An exposed phenylalanine on a loop is the landmark of this site. Aromatic and greasy, it projects toward the binder, and residues from two of the binder's helices gather around it. Nearby lie a second greasy loop residue, a leucine, and a stretch of helices that mixes acidic and basic side chains. The target is a cobalamin adenosyltransferase-like domain-containing protein from Archaea; the binder is a minibinder of 66 residues.

Target sequence: MVYTGRGDRGRTDLSSGERVSKSSERIEAYGTVDELNSLLGVCRSFTEDKDKEIEEIQNELHILQAELANREPETKVTEENTERLEGLCDKYQEECPPLTSFILAGGTESAAQLHNARSVARRAERRIVRLDQDEELREEVLAYINRLSDLFFLMARHENYLNDVEEKNPRY

Starting binder sequence: GVRELIEEVAANRPPEWEAVELLYNAFKARGVPPEELEPLKAQQRKIPSVQRIVELGRELLAEVEQ

Predicted structure:
């Protein structure tokens, strides 16, 4: 991206350096959410069972991306969006065998990709938390991204369960 | 045992929902009543930290071992 309106920000070179770094944090935050959204498209190609739920999450991520990129977006993620994720977490946890030890990420292709999405969601969360330190983001933003990685973990477990794939424990 | 799992959670810092599930199931397997596990379970409805979850686990283990 090129700074075509550099002078209209009213910044000096030192201020530009600091503001570019802060702009980089904002760009990294919504860029990582965009990366997650693209990865969810991959996840959908490997699952029939969860395709519509993941599509709905992709639409919610579009809303989150817009909010992270704009000051006053018309649409924002809501507490109800996070409550829906929590409901899905409860559902999948209840359907899966009890988790009693750590597991290695993997299994079916869909489970492996959902574990990948979990990791990218956690990186998105770190970027958003860093941005929040300077921008005071809404609590609904932080709650949503925090819960999302939980859901991807449980979806991955559930994909393996549906396909009778054994989840392996790490060796120490 | 439960003590080892608590320290493994502290070291690995898994997602908070997973951390709660691991400890909840471990204490449940030891016969701890669900009502005593509620503070731990409640962390799944917050933006929790692994450190807080570990803290709760250690406190509960100390009570169970009395």
């Amino acid at each position: 991206m090129v700074y075509t309106g550099r002078g209209d920000r009213g910044r000096t070179d030192l201020s530009s350096g600091e503001r570019v770094s802060k702009s980089s944090e904002r760009i990294e935050a919504y860029g990582t959410v965009d990366e997650l959204n693209s990865l969810l498209g991959v996840c959908r190609s490997f699952t029939e069972d969860k395709d519509k739920e993941i599509e709905e999450i992709q639409n919610e991520l579009h809303i989150l991306q817009a909010e992270l990129a704009n000051r006053e977006p018309e649409t924002k993620v809501t507490e109800e969006n996070t409550e829906r994720l929590e409901g899905l977490c409860d559902k999948y946890q209840e359907e899966c065998p009890p988790l009693t030890s750590f597991i290695l990420a993997g299994g079916t292709e869909s489970a492996a990709q959902l574990h990948n999405a979990r990791s990218v969601a956690r990186r998105a969360e770190r970027r958003i938390v860093r941005l929040d330190q300077d921008e005071e983001l809404r609590e609904e933003v932080l709650a949503y991204i925090n819960r999302l990685s939980d859901l991807f973990f449980l979806m991955a477990r559930h994909e393996n369960y549906l396909n009778d794939v054994e989840e392996k424990n790490p060796r120490y | 045992g439960v003590r080892e799992l608590i320290e493994e959670v502290a070291a690995n810092r898994p997602p908070e929902w997973e951390a709660v599930e691991l400890l909840y199931n471990a204490f449940k397997a030891r016969g701890v009543p669900p009502e005593e596990l509620e503070p731990l379970k409640a962390q799944q409805r917050k933006i929790p930290s692994v450190q807080r979850i570990v803290e709760l686990g250690r406190e509960l283990l100390a009570e169970v071992e009395q």

The landmark is target Phe102. In the starting design, binder residues Glu8, Asn12, Pro14 and Leu22 rest against it. Leu22 also reaches target Leu99, Thr100 and Ser101. Binder Trp17 lies among target Cys89, Arg147, Asp150 and Leu154, while binder Arg45 forms salt bridges with target Glu86 and Asp90.

Every structure here, and every rise, fall or tie in binding, is a computed estimate and not a laboratory measurement; whether any of these designs truly binds is unknown. Each step tests one mutation on the best design so far.

## Step 1: Ile47Glu

With Ile47Glu, binding to the target drops, per the model. Ile47 sits in the loop after the binder's third helix, where its greasy side chain rests on target Leu142, Ala143 and Asn146. The model gives no dependable placement for Glu47, so its new contacts cannot be read. A likely reason for the loss is that a charged side chain is a poor partner for Leu142 and Ala143. The starting design stays the best so far.

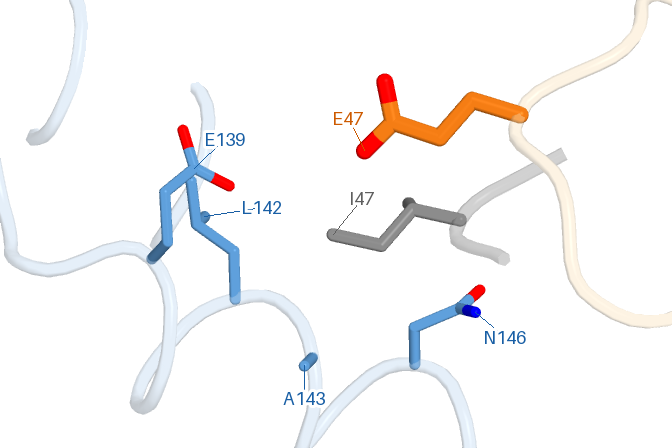
Ile47Glu in close-up, with the old side chain in gray, the new one in orange and target residues Glu139, Leu142, Ala143 and Asn146 in blue. Throughout, dashed lines are the polar contacts of just the one model drawn; only those that persist from model to model count as bonds in the text.

## Step 2: Arg45Phe

Binding of the binder after Arg45Phe is predicted to be far worse than that of the best design so far. Arg45, on the third helix, lies against target Glu86 and forms salt bridges with both Glu86 and Asp90. Phenylalanine has no charge with which to replace them, which probably accounts for much of the loss. Its own position is not reliably modelled. The mutation is dropped.

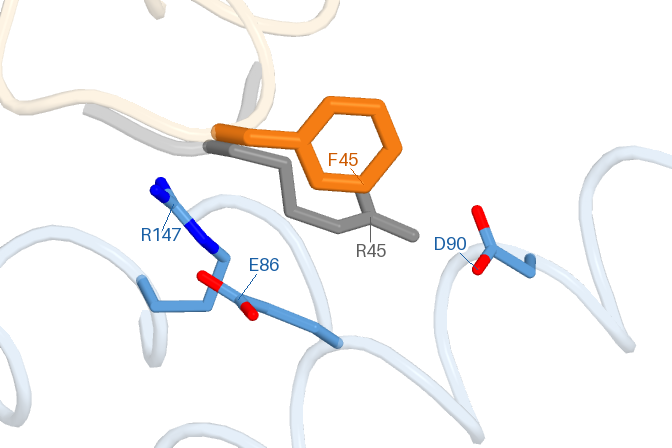
Arg45Phe laid onto the earlier design's pose, near target residues Glu86, Asp90 and Arg147.

## Step 3: Glu21Pro

Modelling suggests that, upon Glu21Pro, the binder loses a great deal of affinity for the target. Glu21, on the second helix, does several jobs: it touches target Gln93 and Leu99, its side chain hydrogen-bonds to the backbone of Leu99, and it forms a salt bridge with target Arg157. Proline can offer neither the charge nor the side-chain hydrogen bond, and it tends to disrupt helices, so a large loss is unsurprising. No trustworthy pose shows what replaces the old contacts. Glu21 stays.

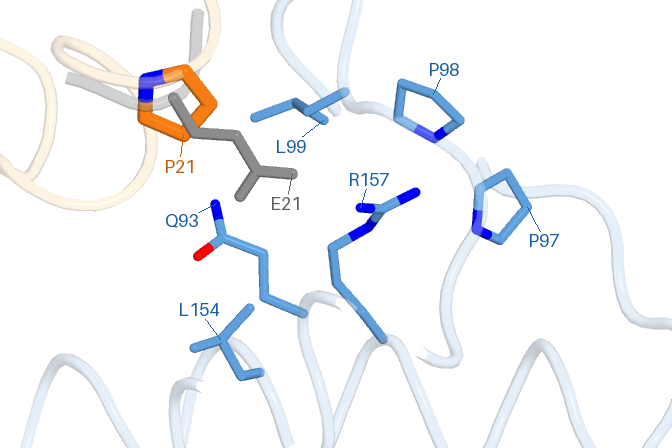
Glu21Pro in close-up, with target residues Gln93, Pro97, Pro98, Leu99, Leu154 and Arg157.

## Step 4: Gln44Glu

For Gln44Glu, the predicted affinity shows a decline from the best design so far. Gln44 lies on the third helix, and its one listed contact is a hydrogen bond from its backbone to target Arg147. Since any residue has a backbone, that contact alone does not explain the result, and the variant's pose is too uncertain to help. One possibility is that the added negative charge sits poorly near acidic target Glu86 and Asp90. Gln44 is kept.

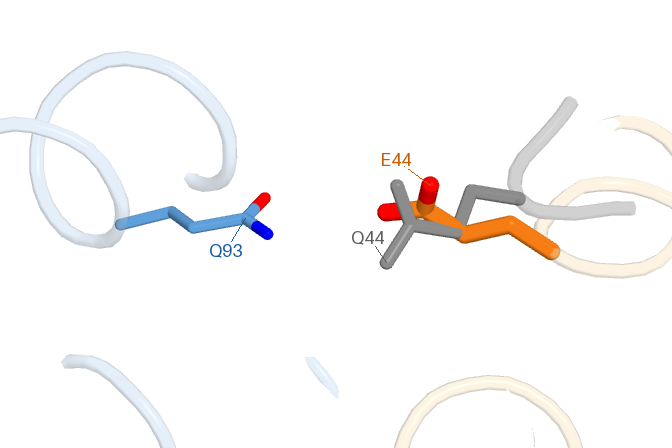
Gln44Glu in close-up, with target residue Gln93.

## Step 5: Pro15Val

Scoring Pro15Val suggests far better binding to the target. Position 15 is in the loop between the binder's first two helices. The original proline touches only target Arg122. Valine reaches Arg122 as well as Arg118, Ser149, Asp150 and Phe153, and the backbone of neighboring Glu16 gains a hydrogen bond to Asp150. The broader contact made by this compact, greasy side chain probably underlies the gain. Pro15Val is carried forward, and the design containing it becomes the best so far.

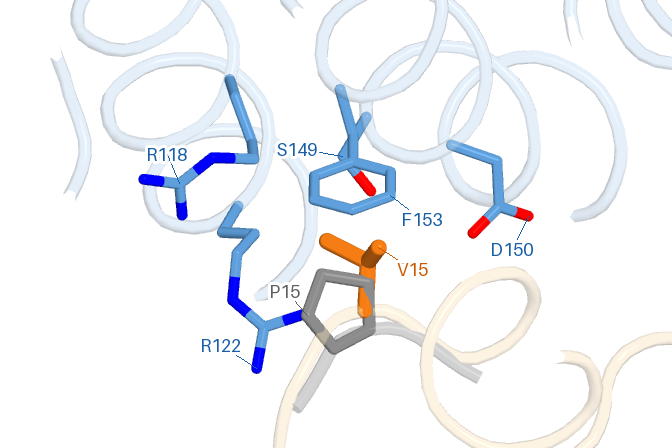
Pro15Val in close-up, with target residues Arg118, Arg122, Ser149, Asp150 and Phe153.

## Step 6: Arg13Leu

As far as binding the target goes, Arg13Leu is predicted to be neutral. Arg13 is in the same loop as Val15, and its backbone hydrogen-bonds to target Arg122. Leu13 makes the same bond. Because the contact belongs to the backbone, exchanging a long, charged side chain for a greasy one probably costs little here. With no gain to justify it, the mutation is not carried forward.

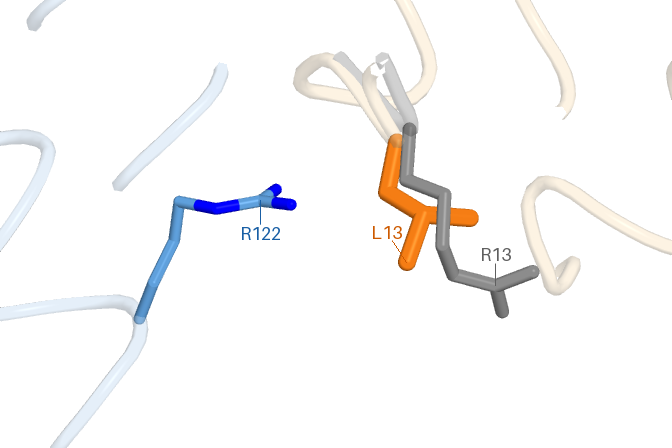
Arg13Leu in close-up, with target residue Arg122.

## Step 7: Gln51Glu

With Gln51Glu, binding to the target rises, per the model. Position 51 is on the fourth helix and has no lasting contact with the target, either as glutamine or as glutamate. The only recorded change at the interface is a loss: the backbone of Gln44 no longer hydrogen-bonds to target Arg147. The contacts therefore do not explain the improvement. The mutation is carried forward alongside Pro15Val.

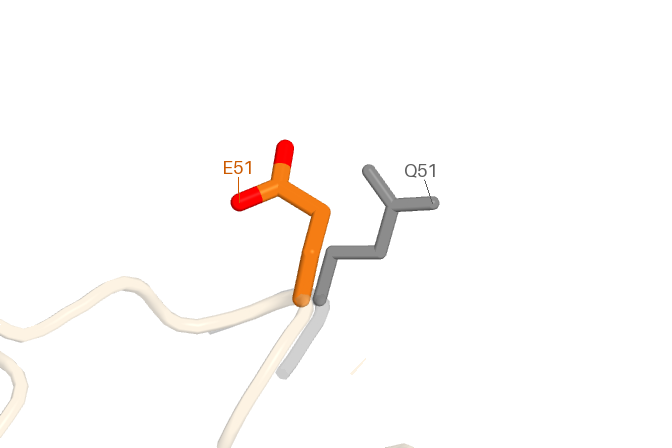
Gln51Glu in close-up; no target residue is near enough to be drawn.

## Step 8: Lys46Val

Binding of the binder after Lys46Val is predicted to be far worse than that of the best design so far. Lys46 begins the loop after the third helix, and its backbone hydrogen-bonds to target Arg147. Val46 keeps that bond. The Gln44 backbone bond to Arg147 even returns, and Ile47 now touches target Asn146. On contacts alone the variant looks no poorer, so they leave the large loss unexplained. Lys46 stays.

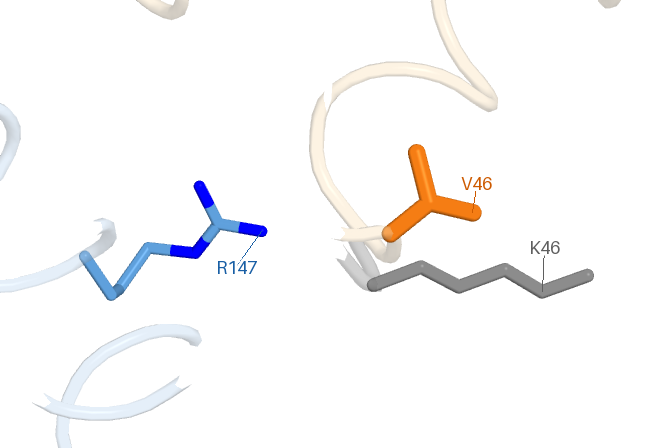
Lys46Val in close-up, with target residue Arg147.

## Step 9: Gln44Met

Modelling suggests that, upon Gln44Met, the binder loses affinity for the target. In the current best design, Gln44 only grazes target Glu86, Gln93 and Arg147. Met44 recovers the backbone hydrogen bond to Arg147, and binder Glu21 gains one to Gln93. Against this, Trp17 no longer touches Glu86, and Arg45 gives up its salt bridge with Glu86. That lost charge pairing may outweigh the gains. The mutation is dropped.

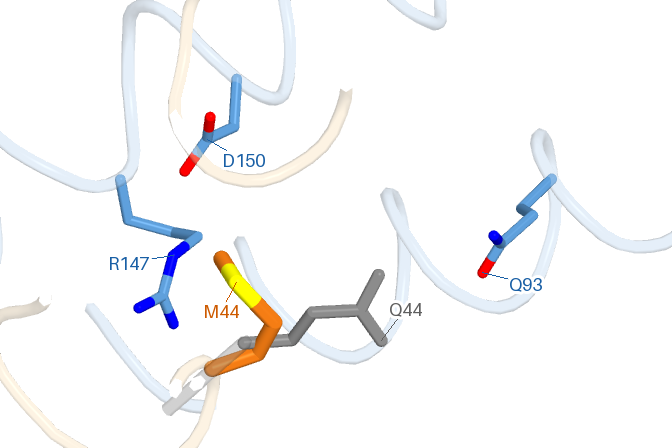
Gln44Met in close-up, with target residues Gln93, Arg147 and Asp150.

## Step 10: Leu22Phe

For Leu22Phe, the predicted affinity shows a large decline from the best design so far. Leu22, on the second helix, nestles among target Leu99, Thr100, Ser101 and Phe102. Phenylalanine is also greasy, so loss of hydrophobic character is not the obvious problem; its greater bulk may be. The model does not settle on a reliable pose for it, so this remains a guess. Leucine is retained.

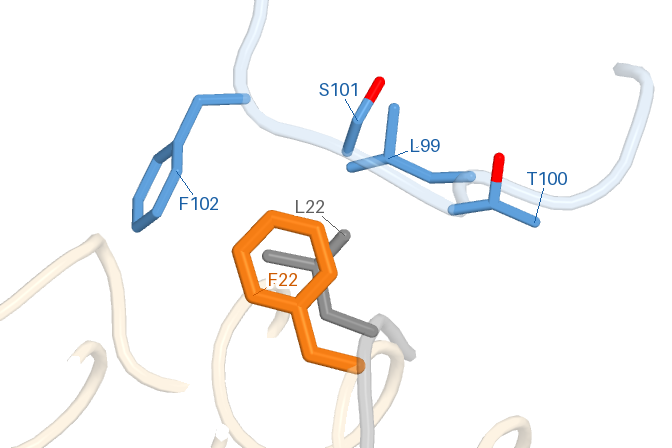
Leu22Phe in close-up, with target residues Leu99, Thr100, Ser101 and Phe102.

## Step 11: Glu21Asp

Scoring Glu21Asp suggests poorer binding to the target. In the current best design, Glu21 touches target Gln93 and Leu99, and its side chain hydrogen-bonds to the Leu99 backbone; the earlier salt bridge with Arg157 is no longer listed. Asp21 keeps the charge, the hydrogen bond and the Leu99 contact, but loses touch with Gln93. Its shorter side chain is the likely cause. Glutamate stays.

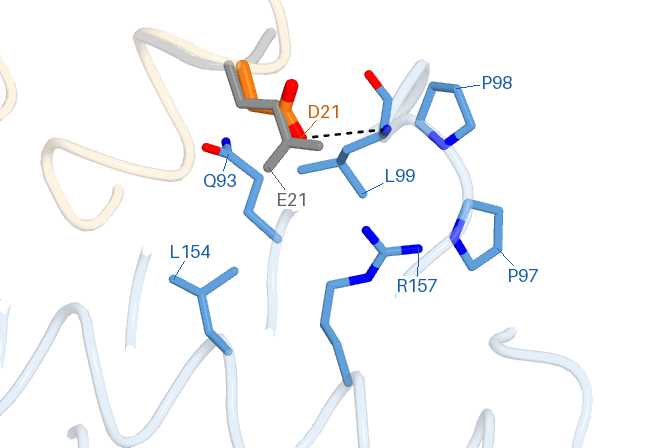
Glu21Asp in close-up, with target residues Gln93, Pro97, Pro98, Leu99, Leu154 and Arg157.

## Step 12: Lys41Phe

As far as binding the target goes, Lys41Phe is predicted to be detrimental. Lys41, on the third helix, lightly brushes target Gln93, and Phe41 has no lasting contact at all. The larger changes are nearby. Arg45 leaves target Glu86, losing both its contact and its salt bridge there, and instead hydrogen-bonds to Gln93 and, through its backbone, to Arg147. Glu21 also gains a bond to Gln93, while Lys46 loses its backbone bond to Arg147. Losing the charge pairing with Glu86 may be what costs most. The mutation is not kept.

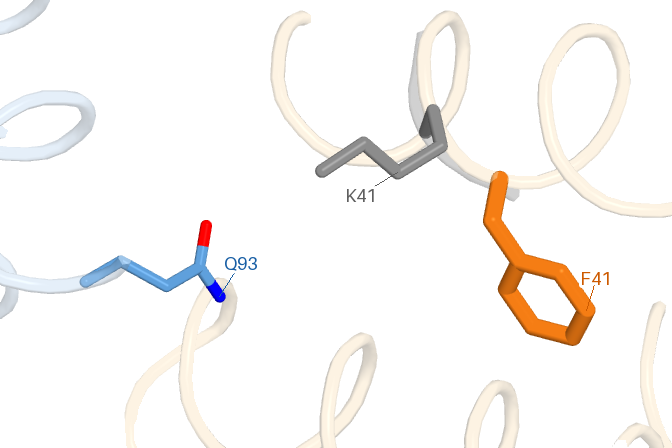
Lys41Phe in close-up, with target residue Gln93.

## Step 13: Val15Ala

With Val15Ala, binding to the target drops sharply, per the model. Val15 touches target Arg118, Arg122, Ser149, Asp150 and Phe153; Ala15 just grazes Arg122 and Asp150. The Glu16 backbone bond to Asp150 disappears too. New contacts from Gln44 to Arg147 and from Ile47 to Asn146 do not make up for this. Alanine is probably too small to fill the space. Valine stays.

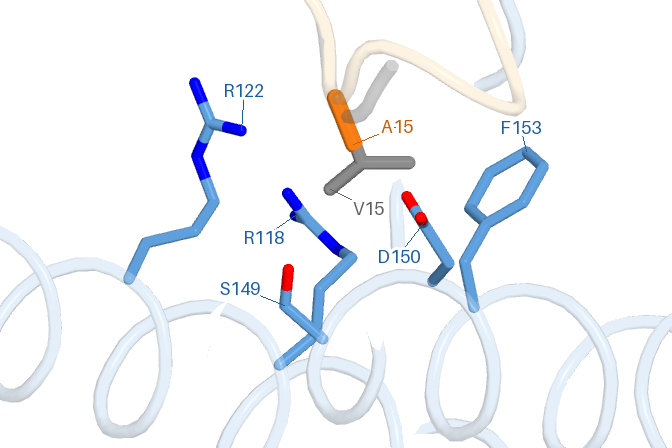
Val15Ala in close-up, with target residues Arg118, Arg122, Ser149, Asp150 and Phe153.

## Step 14: Val15Arg

Binding of the binder after Val15Arg is predicted to be far worse than that of the best design so far. On paper, Arg15 is well connected: it forms salt bridges with target Glu125 and Asp150 and hydrogen bonds to Ser149 and the backbone of Asn146. Yet it also places a positive charge beside target Arg122. Elsewhere, Glu16 loses its backbone bond to Asp150, and Val9 no longer touches Phe102. Repulsion from Arg122, together with these losses, may outweigh the new polar bonds. Valine is retained.

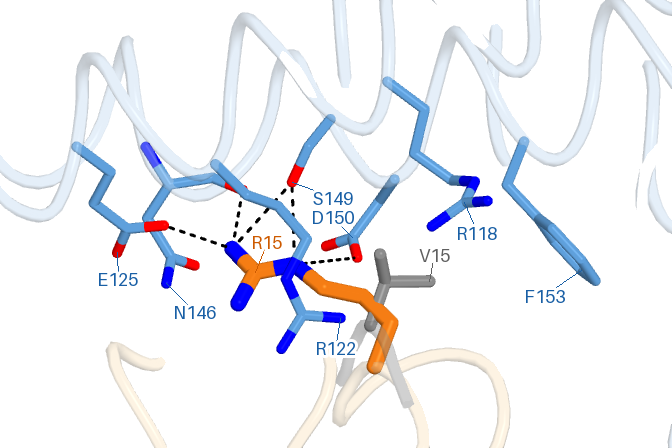
Val15Arg in close-up, with target residues Arg118, Arg122, Glu125, Asn146, Ser149, Asp150 and Phe153.

## Step 15: Glu18Trp

Modelling suggests that, upon Glu18Trp, the binder loses a great deal of affinity for the target. Glu18, on the second helix, lies against target Leu99 and Phe153. Trp18 keeps both and adds Phe102, a seemingly good aromatic match. Its neighbors fare less well: Val15 leaves Asp150, Trp17 leaves Glu86, and Glu16 trades its backbone bond to Asp150 for a salt bridge with Arg122. The bulky tryptophan may be disturbing contacts around it. Glutamate stays.

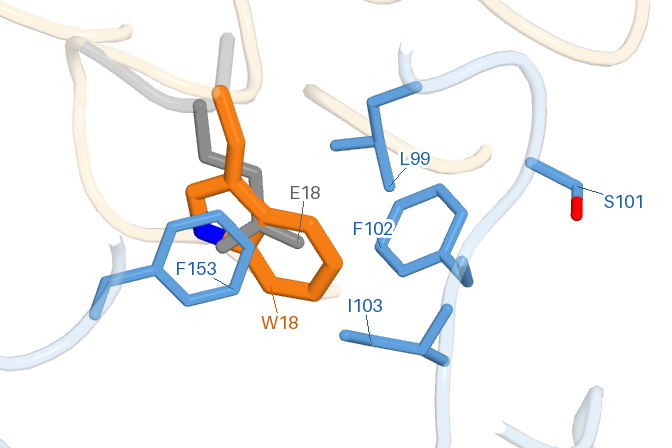
Glu18Trp in close-up, with target residues Leu99, Ser101, Phe102, Ile103 and Phe153.

## Step 16: Glu21Lys

For Glu21Lys, the predicted affinity shows a large decline from the best design so far. The mutation reverses the charge at a position where glutamate touches target Gln93 and Leu99 and hydrogen-bonds to the Leu99 backbone. Lysine's positive charge is probably unwelcome with target Arg157 in the vicinity. Its pose is not dependable, so no replacement contacts can be named. Glu21 is kept.

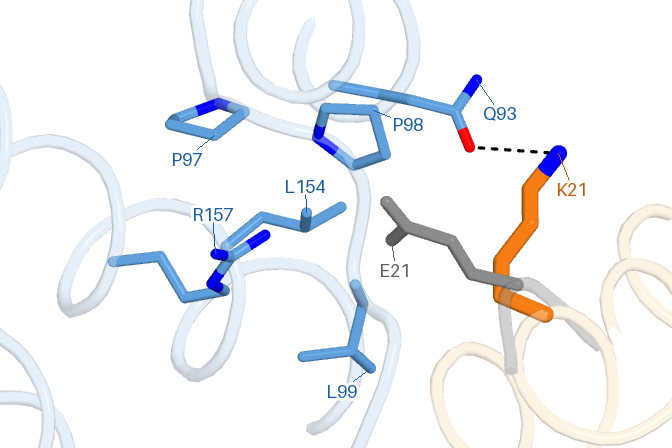
Glu21Lys in close-up, with target residues Gln93, Pro97, Pro98, Leu99, Leu154 and Arg157.

## Step 17: Val9Ile

Scoring Val9Ile suggests poorer binding to the target. Val9, on the first helix, rests against target Phe102, and so does Ile9. The only listed loss is elsewhere, where Trp17 no longer touches Glu86. The slightly larger side chain may fit less comfortably, but the contacts give only weak support for any explanation. Valine stays.

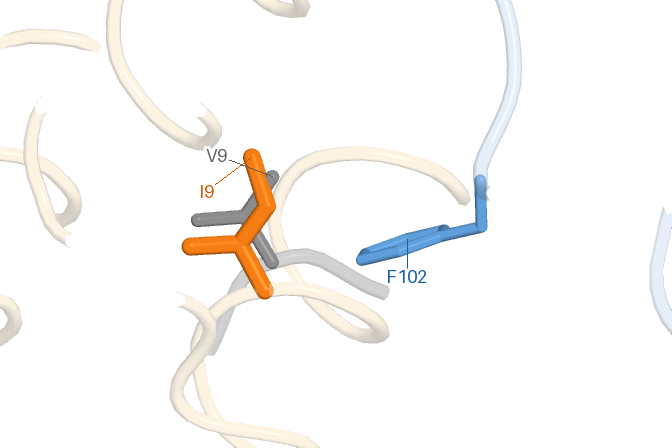
Val9Ile in close-up, with target residue Phe102.

## Step 18: Ser49Pro

As far as binding the target goes, Ser49Pro is predicted to be beneficial. Position 49 lies in the loop before the fourth helix, and neither serine nor proline has a lasting contact with the target. Gln44 regains its backbone bond to Arg147 and Ile47 touches Asn146, but the same two gains accompany the much poorer Lys46Val, so they are not a sufficient explanation. Proline restricts the backbone, which may steady the loop. The mutation is carried forward.

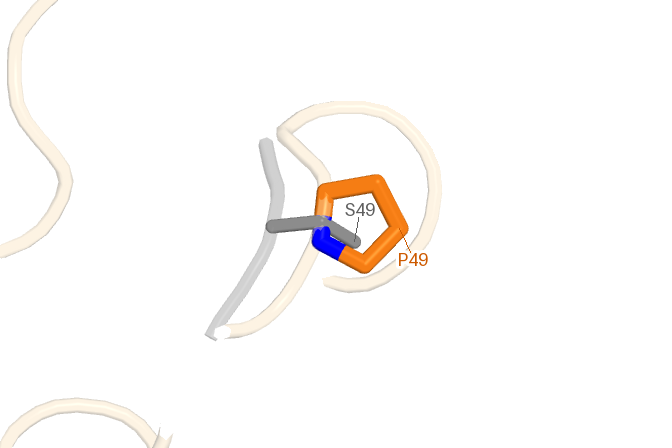
Ser49Pro in close-up; no target residue is near enough to be drawn.

## The final design

The overall best design is the starting binder with Pro15Val + Gln51Glu + Ser49Pro. It is predicted to bind far better than the start.

Final binder sequence: GVRELIEEVAANRPVEWEAVELLYNAFKARGVPPEELEPLKAQQRKIPPVERIVELGRELLAEVEQ

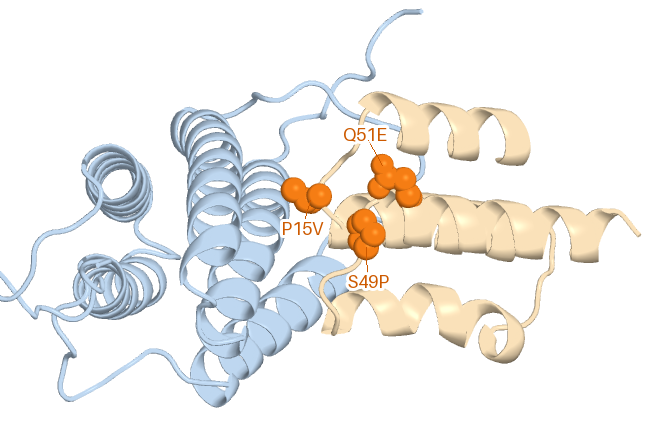
The whole final complex, with the target in pale blue, the binder in pale orange and the side chains that differ from the start as orange spheres.

## What this target wants from a binder

The predictions favor a compact, greasy side chain at binder position 15, facing target Arg118, Arg122, Ser149, Asp150 and Phe153. Valine outperforms proline, the smaller alanine and the charged arginine there. Around target Leu99 and Phe102, they favor leucine at position 22 and valine at position 9 over larger alternatives, and glutamate at position 18 over tryptophan. Extra greasy bulk is not automatically useful, even beside an exposed phenylalanine.

Position 21 calls for a negative charge at glutamate's length: aspartate is poorer, and lysine and proline much poorer. Position 45 favors arginine, which pairs with target Glu86 and Asp90; mutations nearby that cost it the Glu86 salt bridge also fare worse. Position 47 favors greasy isoleucine over glutamate. Trp17 is central to the modelled interface, but no substitution tests it.

Some preferences lack a clear contact-based reason, namely glutamine at 44 and lysine at 46. Position 13 tolerates leucine, since its contact comes from the backbone. Finally, the gains at positions 49 and 51 suggest that residues away from the interface deserve attention too, although the contacts do not show how they help.